# Tuning a nanobody against an RNA methyltransferase

The starting design is a 121-residue nanobody with no well-defined position on its target, an RNA methyltransferase. All structures and outcomes here are a model's predictions, untested by experiment.

Target sequence: MAFDEGLATRIRDLLADRLDVAEKRMFGGLAFLVNGHLACGVRHDELMVRLPAEEHEAALGEAGAKPFDMTGRPMKGWVVIDAAALAEDDDLRRWVGRGVAFAGELPPK

Starting nanobody: QVQLVESGGGVVQPGRSLRLSCAASGFTSSIRVMGWYRQAPGKQRELVARIISKDGSTNYADSVKGRFTISRDNSKNTMYLQMNSLKPEDTAVYYCAANTVLPSGSPSSHWGQGTQVTVSS

Structure prediction before any mutation:
């Protein structure tokens, strides 16, 4: 499995009432698009979240957050959240909500 | 084949009402949520209203609360947007949208072609 099905299901539930959600296999896992833009994704048991560039450094200081690195270099604007930091639904909702907010502010695709 | 077809748009004076309709056909998966988006020239598309099939709950953009009402007639597989107290700022192309859940659990979004609403003196 390239991604944890339980975590993907939790994200689908959080996004269930939206009209603008799609999924795509990306990053070796499952990506969620909102408003036609990448918002977040799951790889193994970790959450990848897309954030505004100005929030990126502060987000890396939060519990369970680390740089997202696909090619040996951090991808600016993306963070990875450890499974332990996502155990509570409120924490998952908060992180997913940040990625959704970012994607929703971009021009629709 | 899946289709969403809007109707009911037109030109009206400020303060008047219009009712938009969206007829849905060809869906093989249950429609989980339906709603209306609008896009004015030079502006981004925005959500106006949505209605959840499961319990009929609704949400509205702040700019239309108290003036617009979304409803659904499941026997006709048709959604409506009653637009009262229309303002020039409501001028836009209005799009019907629906989201279904595939057997995999994945969402699938569908859009209509749009209907023009123009509010002018």
């Amino acid at each position: 499995m390239a991604f944890d099905e339980g975590l993907a299901t939790r994200i689908r539930d959080l996004l269930a009432d939206r009209l603008d959600v799609a999924e795509k296999r990306m990053f070796g896992g499952l990506a969620f698009l909102v408003n036609g833009h990448l918002a977040c994704g799951v790889r193994h048991d970790e959450l990848m979240v897309r954030l505004p560039a100005e929030e990126h450094e502060a987000a890396l200081g939060e519990a369970g957050a680390k740089p997202f690195d696909m090619t040996g270099r951090p991808m600016k604007g993306w963070v990875v959240i450890d499974a332990a930091a996502l155990a509570e639904d409120d924490d998952l909702r908060r992180w997913v909500g940040r990625g959704v907010a970012f994607a929703g502010e971009l021009p629709p695709k | 084949q899946v289709q969403l077809v809007e109707s009911g748009g037109g030109v009206v004076q400020p303060g008047r009402s219009l009712r938009l309709s969206c007829a849905a056909s060809g869906f093989t998966s249950s429609i989980r949520v339906m709603g209306w988006y609008r896009q004015a020239p030079g502006k981004q598309r925005e959500l106006v209203a949505r209605i959840i099939s499961k319990d009929g709950s609704t949400n509205y953009a702040d700019s239309v609360k108290g003036r617009f009402t979304i409803s659904r007639d499941n026997s006709k597989n048709t959604m409506y947007l009653q637009m009262n107290s229309l303002k020039p700022e409501d001028t836009a192309v209005y799009y019907c949208a629906a989201n279904t859940v595939l057997p995999s659990g994945s969402p699938s979004s569908h859009w209509g072609q749009g209907t023009q609403v123009t509010v002018s003196s």

Residues are numbered sequentially along each chain, not by an antibody scheme. Every mutation is made in the best nanobody so far, called the current lead.

## Design 1: S109N

Problem: Does S109N, which puts an amide in the binder's CDR3 loop, improve recognition of the target?

Solution: No, predicted recognition worsens. Neither version settles into a clear pose, so contacts cannot say why.

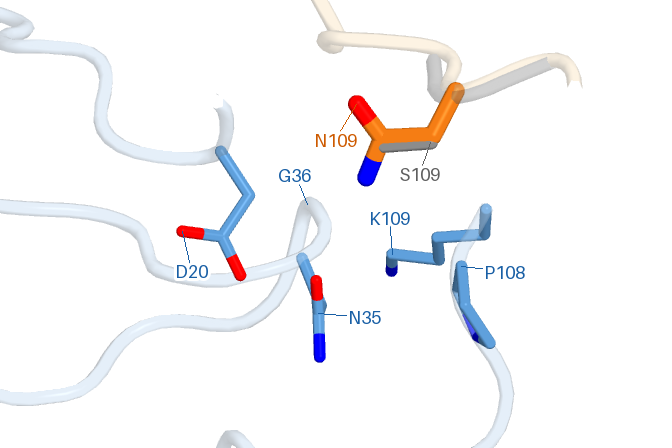
S109N near target D20, N35 and P108, with the old binder overlaid on the new pose (old side chain gray, new orange, target blue). Dashes in these pictures mark polar contacts in a single prediction; a bond that most other predictions lack is treated as absent in the text.

## Design 2: N99K

Problem: Following N99K, which adds a positive charge to CDR3, how does binding compare with the current lead's?

Solution: It is predicted to be worse, and the binder's placement remains uncertain.

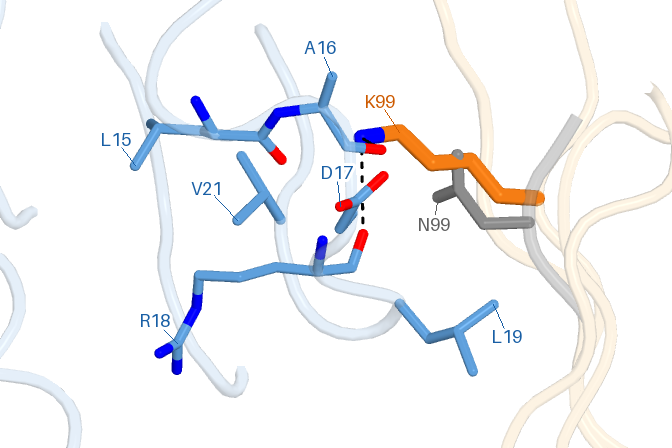
N99K with target L15 through L19 and V21.

## Design 3: A97E

Problem: A97E swaps a methyl group for an acidic side chain at the base of CDR3. How does this variant bind?

Solution: More weakly than the current lead, in the model, with no reliable interface to interpret.

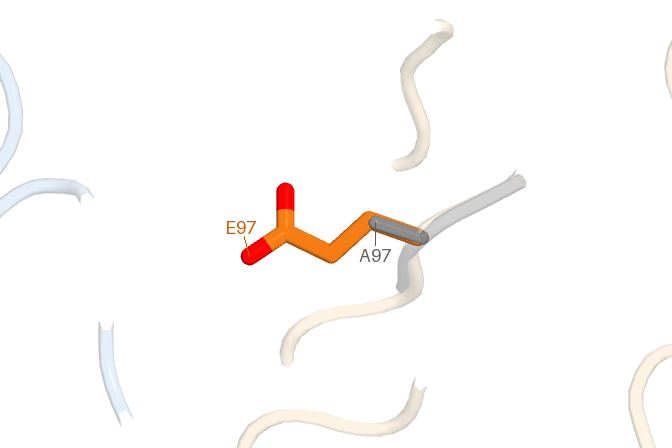
A97E, with no target residue near enough to draw.

## Design 4: I52H

Problem: With I52H, which places a polar ring in CDR2, does the binder become less sticky?

Solution: Yes, it is expected to be less sticky, and it still finds no definite site.

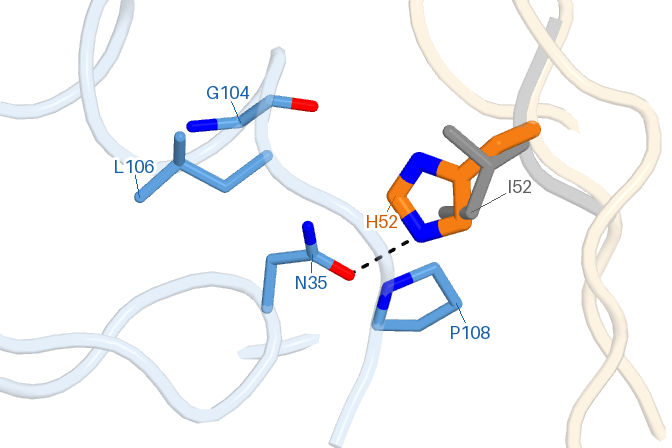
I52H with target N35, G104, L106 and P108.

## Design 5: V33Y

Problem: Does the bulky aromatic ring of V33Y, in CDR1, improve recognition?

Solution: No, computed recognition worsens. The pose is too uncertain to show what the ring touches.

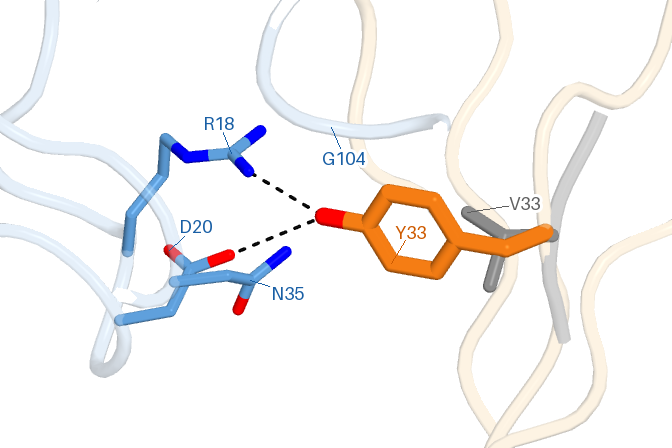
V33Y with target R18, D20, N35 and G104.

## Design 6: G105A

Problem: After G105A limits backbone freedom in CDR3, how does the binder compare with the current lead?

Solution: It is predicted to bind worse, again without a settled orientation.

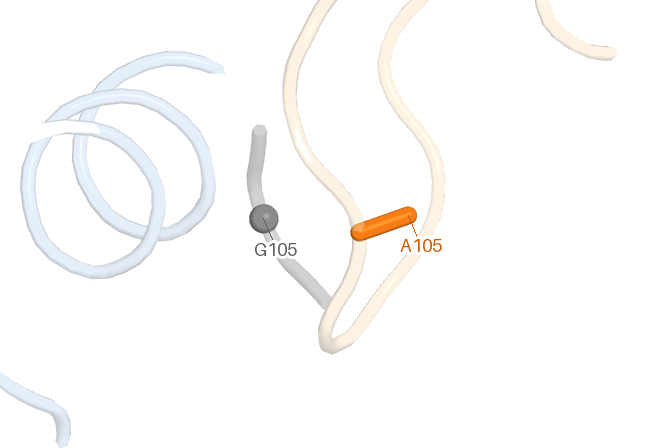
G105A, with no target residue within drawing range.

## Design 7: R32E

Problem: R32E reverses a charge in CDR1. How does this variant bind relative to the current lead?

Solution: Modelled binding is weaker, and no dependable contacts explain the drop.

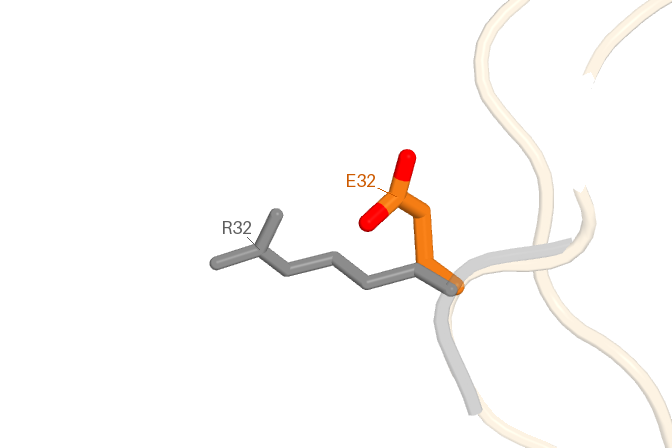
R32E, with no target residue close enough to show.

## Design 8: N99M

Problem: Does N99M, trading a CDR3 amide for a flexible hydrophobic chain, make the binder less sticky?

Solution: Yes, according to the prediction. The pose stays unresolved, and the starting design remains the current lead.

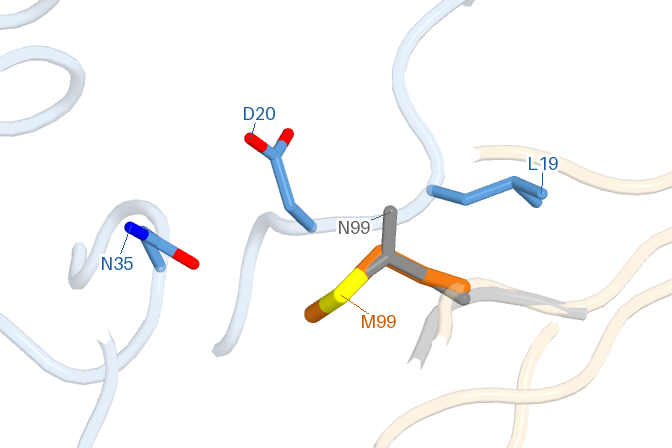
N99M with target L19, D20 and N35.

## Design 9: P107Y

Problem: Binder P107, in CDR3, has no established partner. Does P107Y improve recognition?

Solution: Yes, predicted recognition improves greatly, and this becomes the current lead. A clear pose appears: Y107 rests against target R12 and V21 and hydrogen-bonds to the backbone of R12. Its own backbone bonds to both the backbone and side chain of target E23.

Proline lacks a backbone NH and restricts loop shape. Replacing it probably permits the pairing with E23, while the larger side chain adds packing.

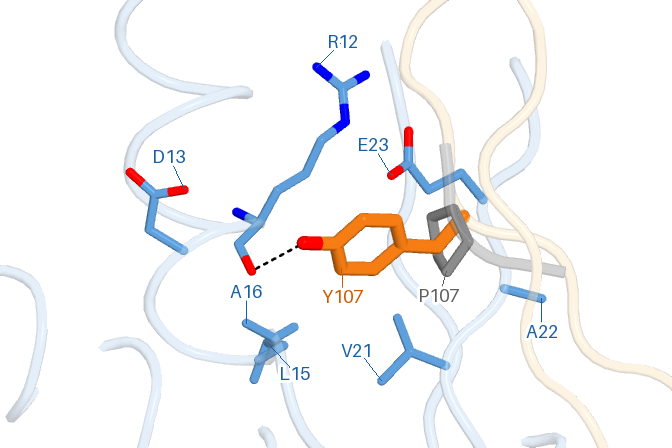
P107Y with target residues including R12, V21 and E23.

## Design 10: R32N

Problem: Binder R32 lies against target A16 and hydrogen-bonds to the backbones of A16 and R18. Following R32N, how does binding compare?

Solution: It is predicted to be far worse than the current lead's, and the defined pose disappears. Asparagine may be too short to reach the backbone groups that arginine engages.

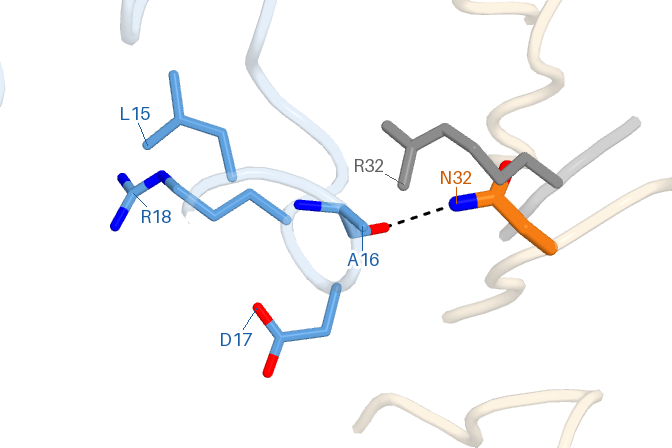
R32N with target L15, A16, D17 and R18.

## Design 11: V33A

Problem: Binder V33 sits against target L19. How does the V33A variant bind?

Solution: More weakly than the current lead, the model suggests. Alanine only grazes L19, so reduced hydrophobic packing is a plausible cause. Elsewhere, binder Q44 gains a hydrogen bond to the backbone of target E105, and binder R50 loses its salt bridge with target D17.

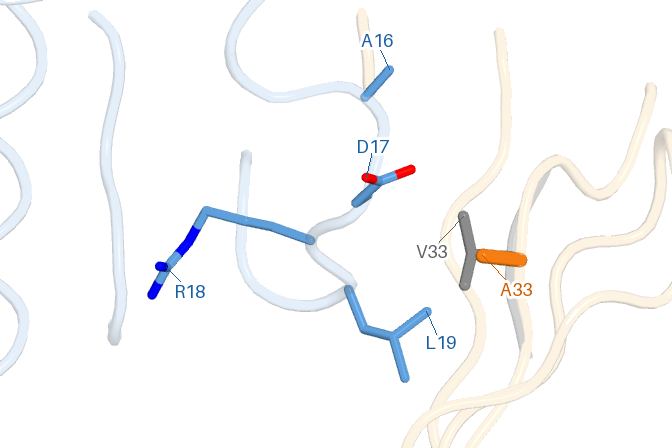
V33A with target A16, D17, R18 and L19.

## Design 12: V33L and N99V

Problem: Binder V33 and N99 both touch target L19, and N99 hydrogen-bonds to the backbones of target L19 and V21. With V33L and N99V, does the binder become less sticky?

Solution: Yes, predicted stickiness falls sharply, and no clear pose survives. Valine's side chain cannot make asparagine's hydrogen bonds, and leucine may crowd L19, but the two effects cannot be separated.

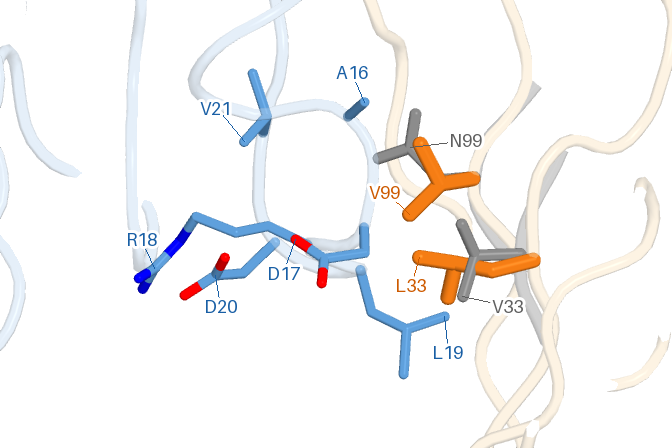
V33L and N99V overlaid on the earlier pose, with target A16 through V21.

## Design 13: S109D

Problem: Binder S109 nestles against target D20. Does S109D improve recognition?

Solution: No, computed recognition is much worse, and the placement becomes uncertain. Repulsion between the two aspartates is a likely contributor. Neutral asparagine also fares worse in the starting design, so size may matter too.

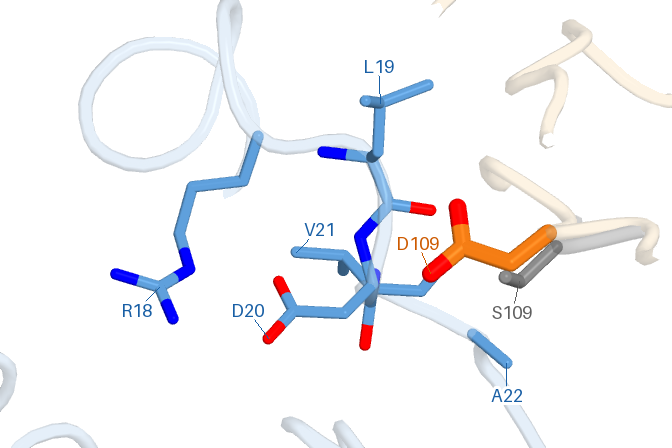
S109D overlaid on the earlier pose, with target R18 through A22.

## Design 14: M34R and Y107K

Problem: Binder M34, in CDR1, just brushes target L19, while binder Y107 engages target R12, V21 and E23. Following M34R and Y107K, how does binding compare?

Solution: It is expected to be far worse than the current lead's, with no trustworthy pose. Lysine could be repelled by target R12, and arginine could disturb a position that usually faces the nanobody's core. Either mutation, or both, may be responsible.

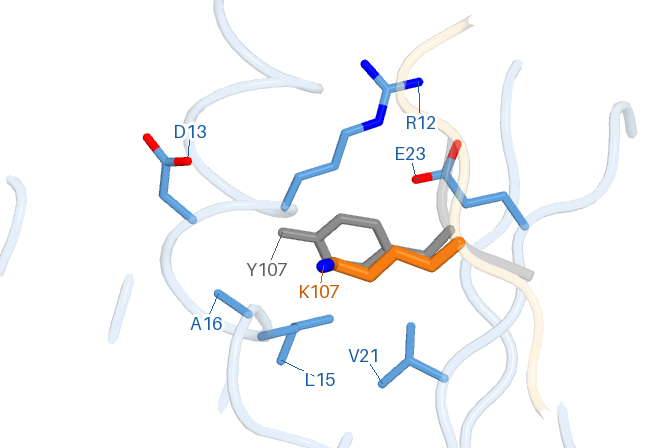
Y107K with target residues including R12, V21 and E23.

## Design 15: T100V

Problem: Binder T100, in CDR3, makes no lasting contact with the target. How does the T100V variant bind?

Solution: It is predicted to bind far more tightly and becomes the current lead, keeping Y107. V100 has no consistent target contact either. Elsewhere, binder Q44 now meets target P108, while binder R45 and S109 hydrogen-bond to the backbones of target K109 and V21, respectively.

Swapping a hydroxyl for a methyl may help shape CDR3, though direct contacts do not explain the gain. The salt bridge from binder R50 to target D17 is lost here too, suggesting it is dispensable.

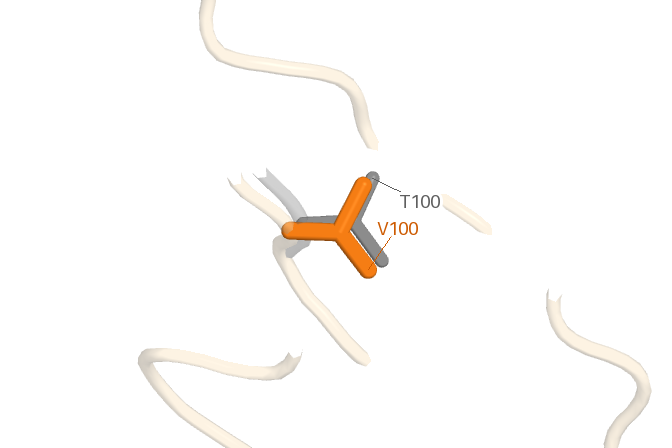
T100V, with no target residue near enough to draw.

## Design 16: V101T and Y107L

Problem: Binder V101, in CDR3, has no persistent target contact. Binder Y107 now touches target R12, L15, A16 and V21, and hydrogen-bonds with R12 and E23. With V101T and Y107L, does the binder become less sticky?

Solution: No, it is predicted to be stickier, and both mutations are kept. T101 forms no regular contact. L107 retains the packing against R12 and V21 and the backbone's bonds to E23, but gives up tyrosine's other contacts. Hydrogen bonds from binder S106 to target R12, and from binder S109 to the backbones of target L19 and V21, also disappear.

Tyrosine's ring and hydroxyl therefore seem unnecessary. The contacts do not account for the improvement, and neither mutation can be credited alone.

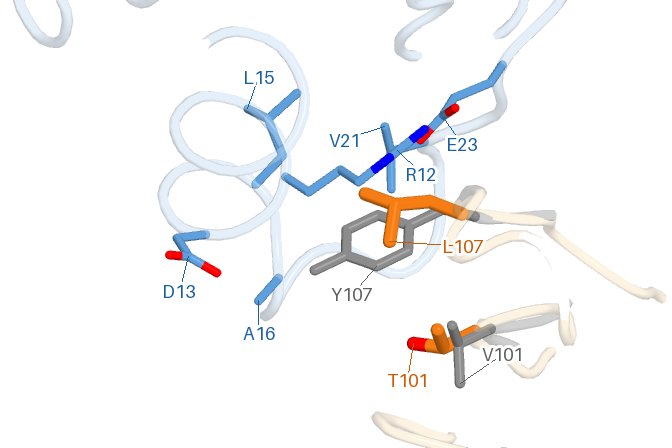
V101T and Y107L with target residues including R12, V21 and E23.

## The resulting complex

Design 16 is the best overall. It differs from the start by T100V, V101T and P107L, and has far better predicted binding and a confidently modelled interface.

Final nanobody: QVQLVESGGGVVQPGRSLRLSCAASGFTSSIRVMGWYRQAPGKQRELVARIISKDGSTNYADSVKGRFTISRDNSKNTMYLQMNSLKPEDTAVYYCAANVTLPSGSLSSHWGQGTQVTVSS

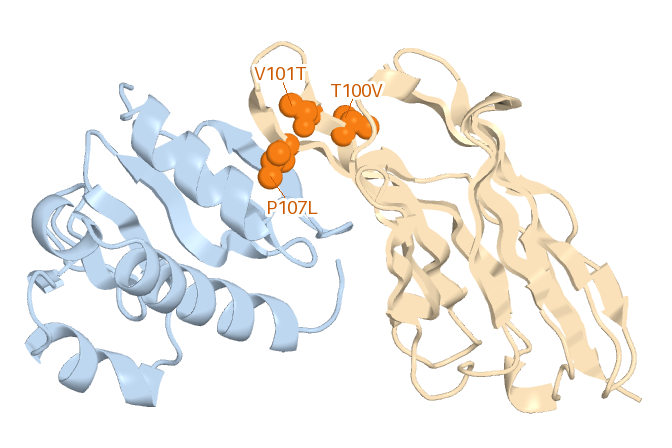
The whole final complex, with the target pale blue, the binder pale orange and side chains that differ from the start as orange spheres.

## What this target wants from a binder

The predictions favor a binder that grips the target's helix, loop and strand from R12 to E23, largely through hydrogen bonds to the target's backbone. Binder position 107 appears to need a free backbone NH for target E23 and a sizeable hydrophobic side chain, leucine or tyrosine, against target R12 and V21. Binder G105 and S106 add hydrogen bonds to R12 and E23, respectively.

Target L19 is a second anchor, surrounded by binder V33, Y37, R50 and N99. The model prefers a compact valine at binder position 33, asparagine at 99 to bond with the backbone, and a long arginine at 32 to reach target A16. Binder R50 and I52 meet target D17, while framework residues Q44 and R45 hold the target's tail, P107 to K109. Away from direct contact, valine is favored over threonine at binder position 100.

The predictions argue against proline at binder position 107, a shorter or acidic residue at 32, alanine or tyrosine at 33, and replacing N99. Binder position 109 is best left small and uncharged beside target D20, and the positively charged pair M34R and Y107K is best avoided.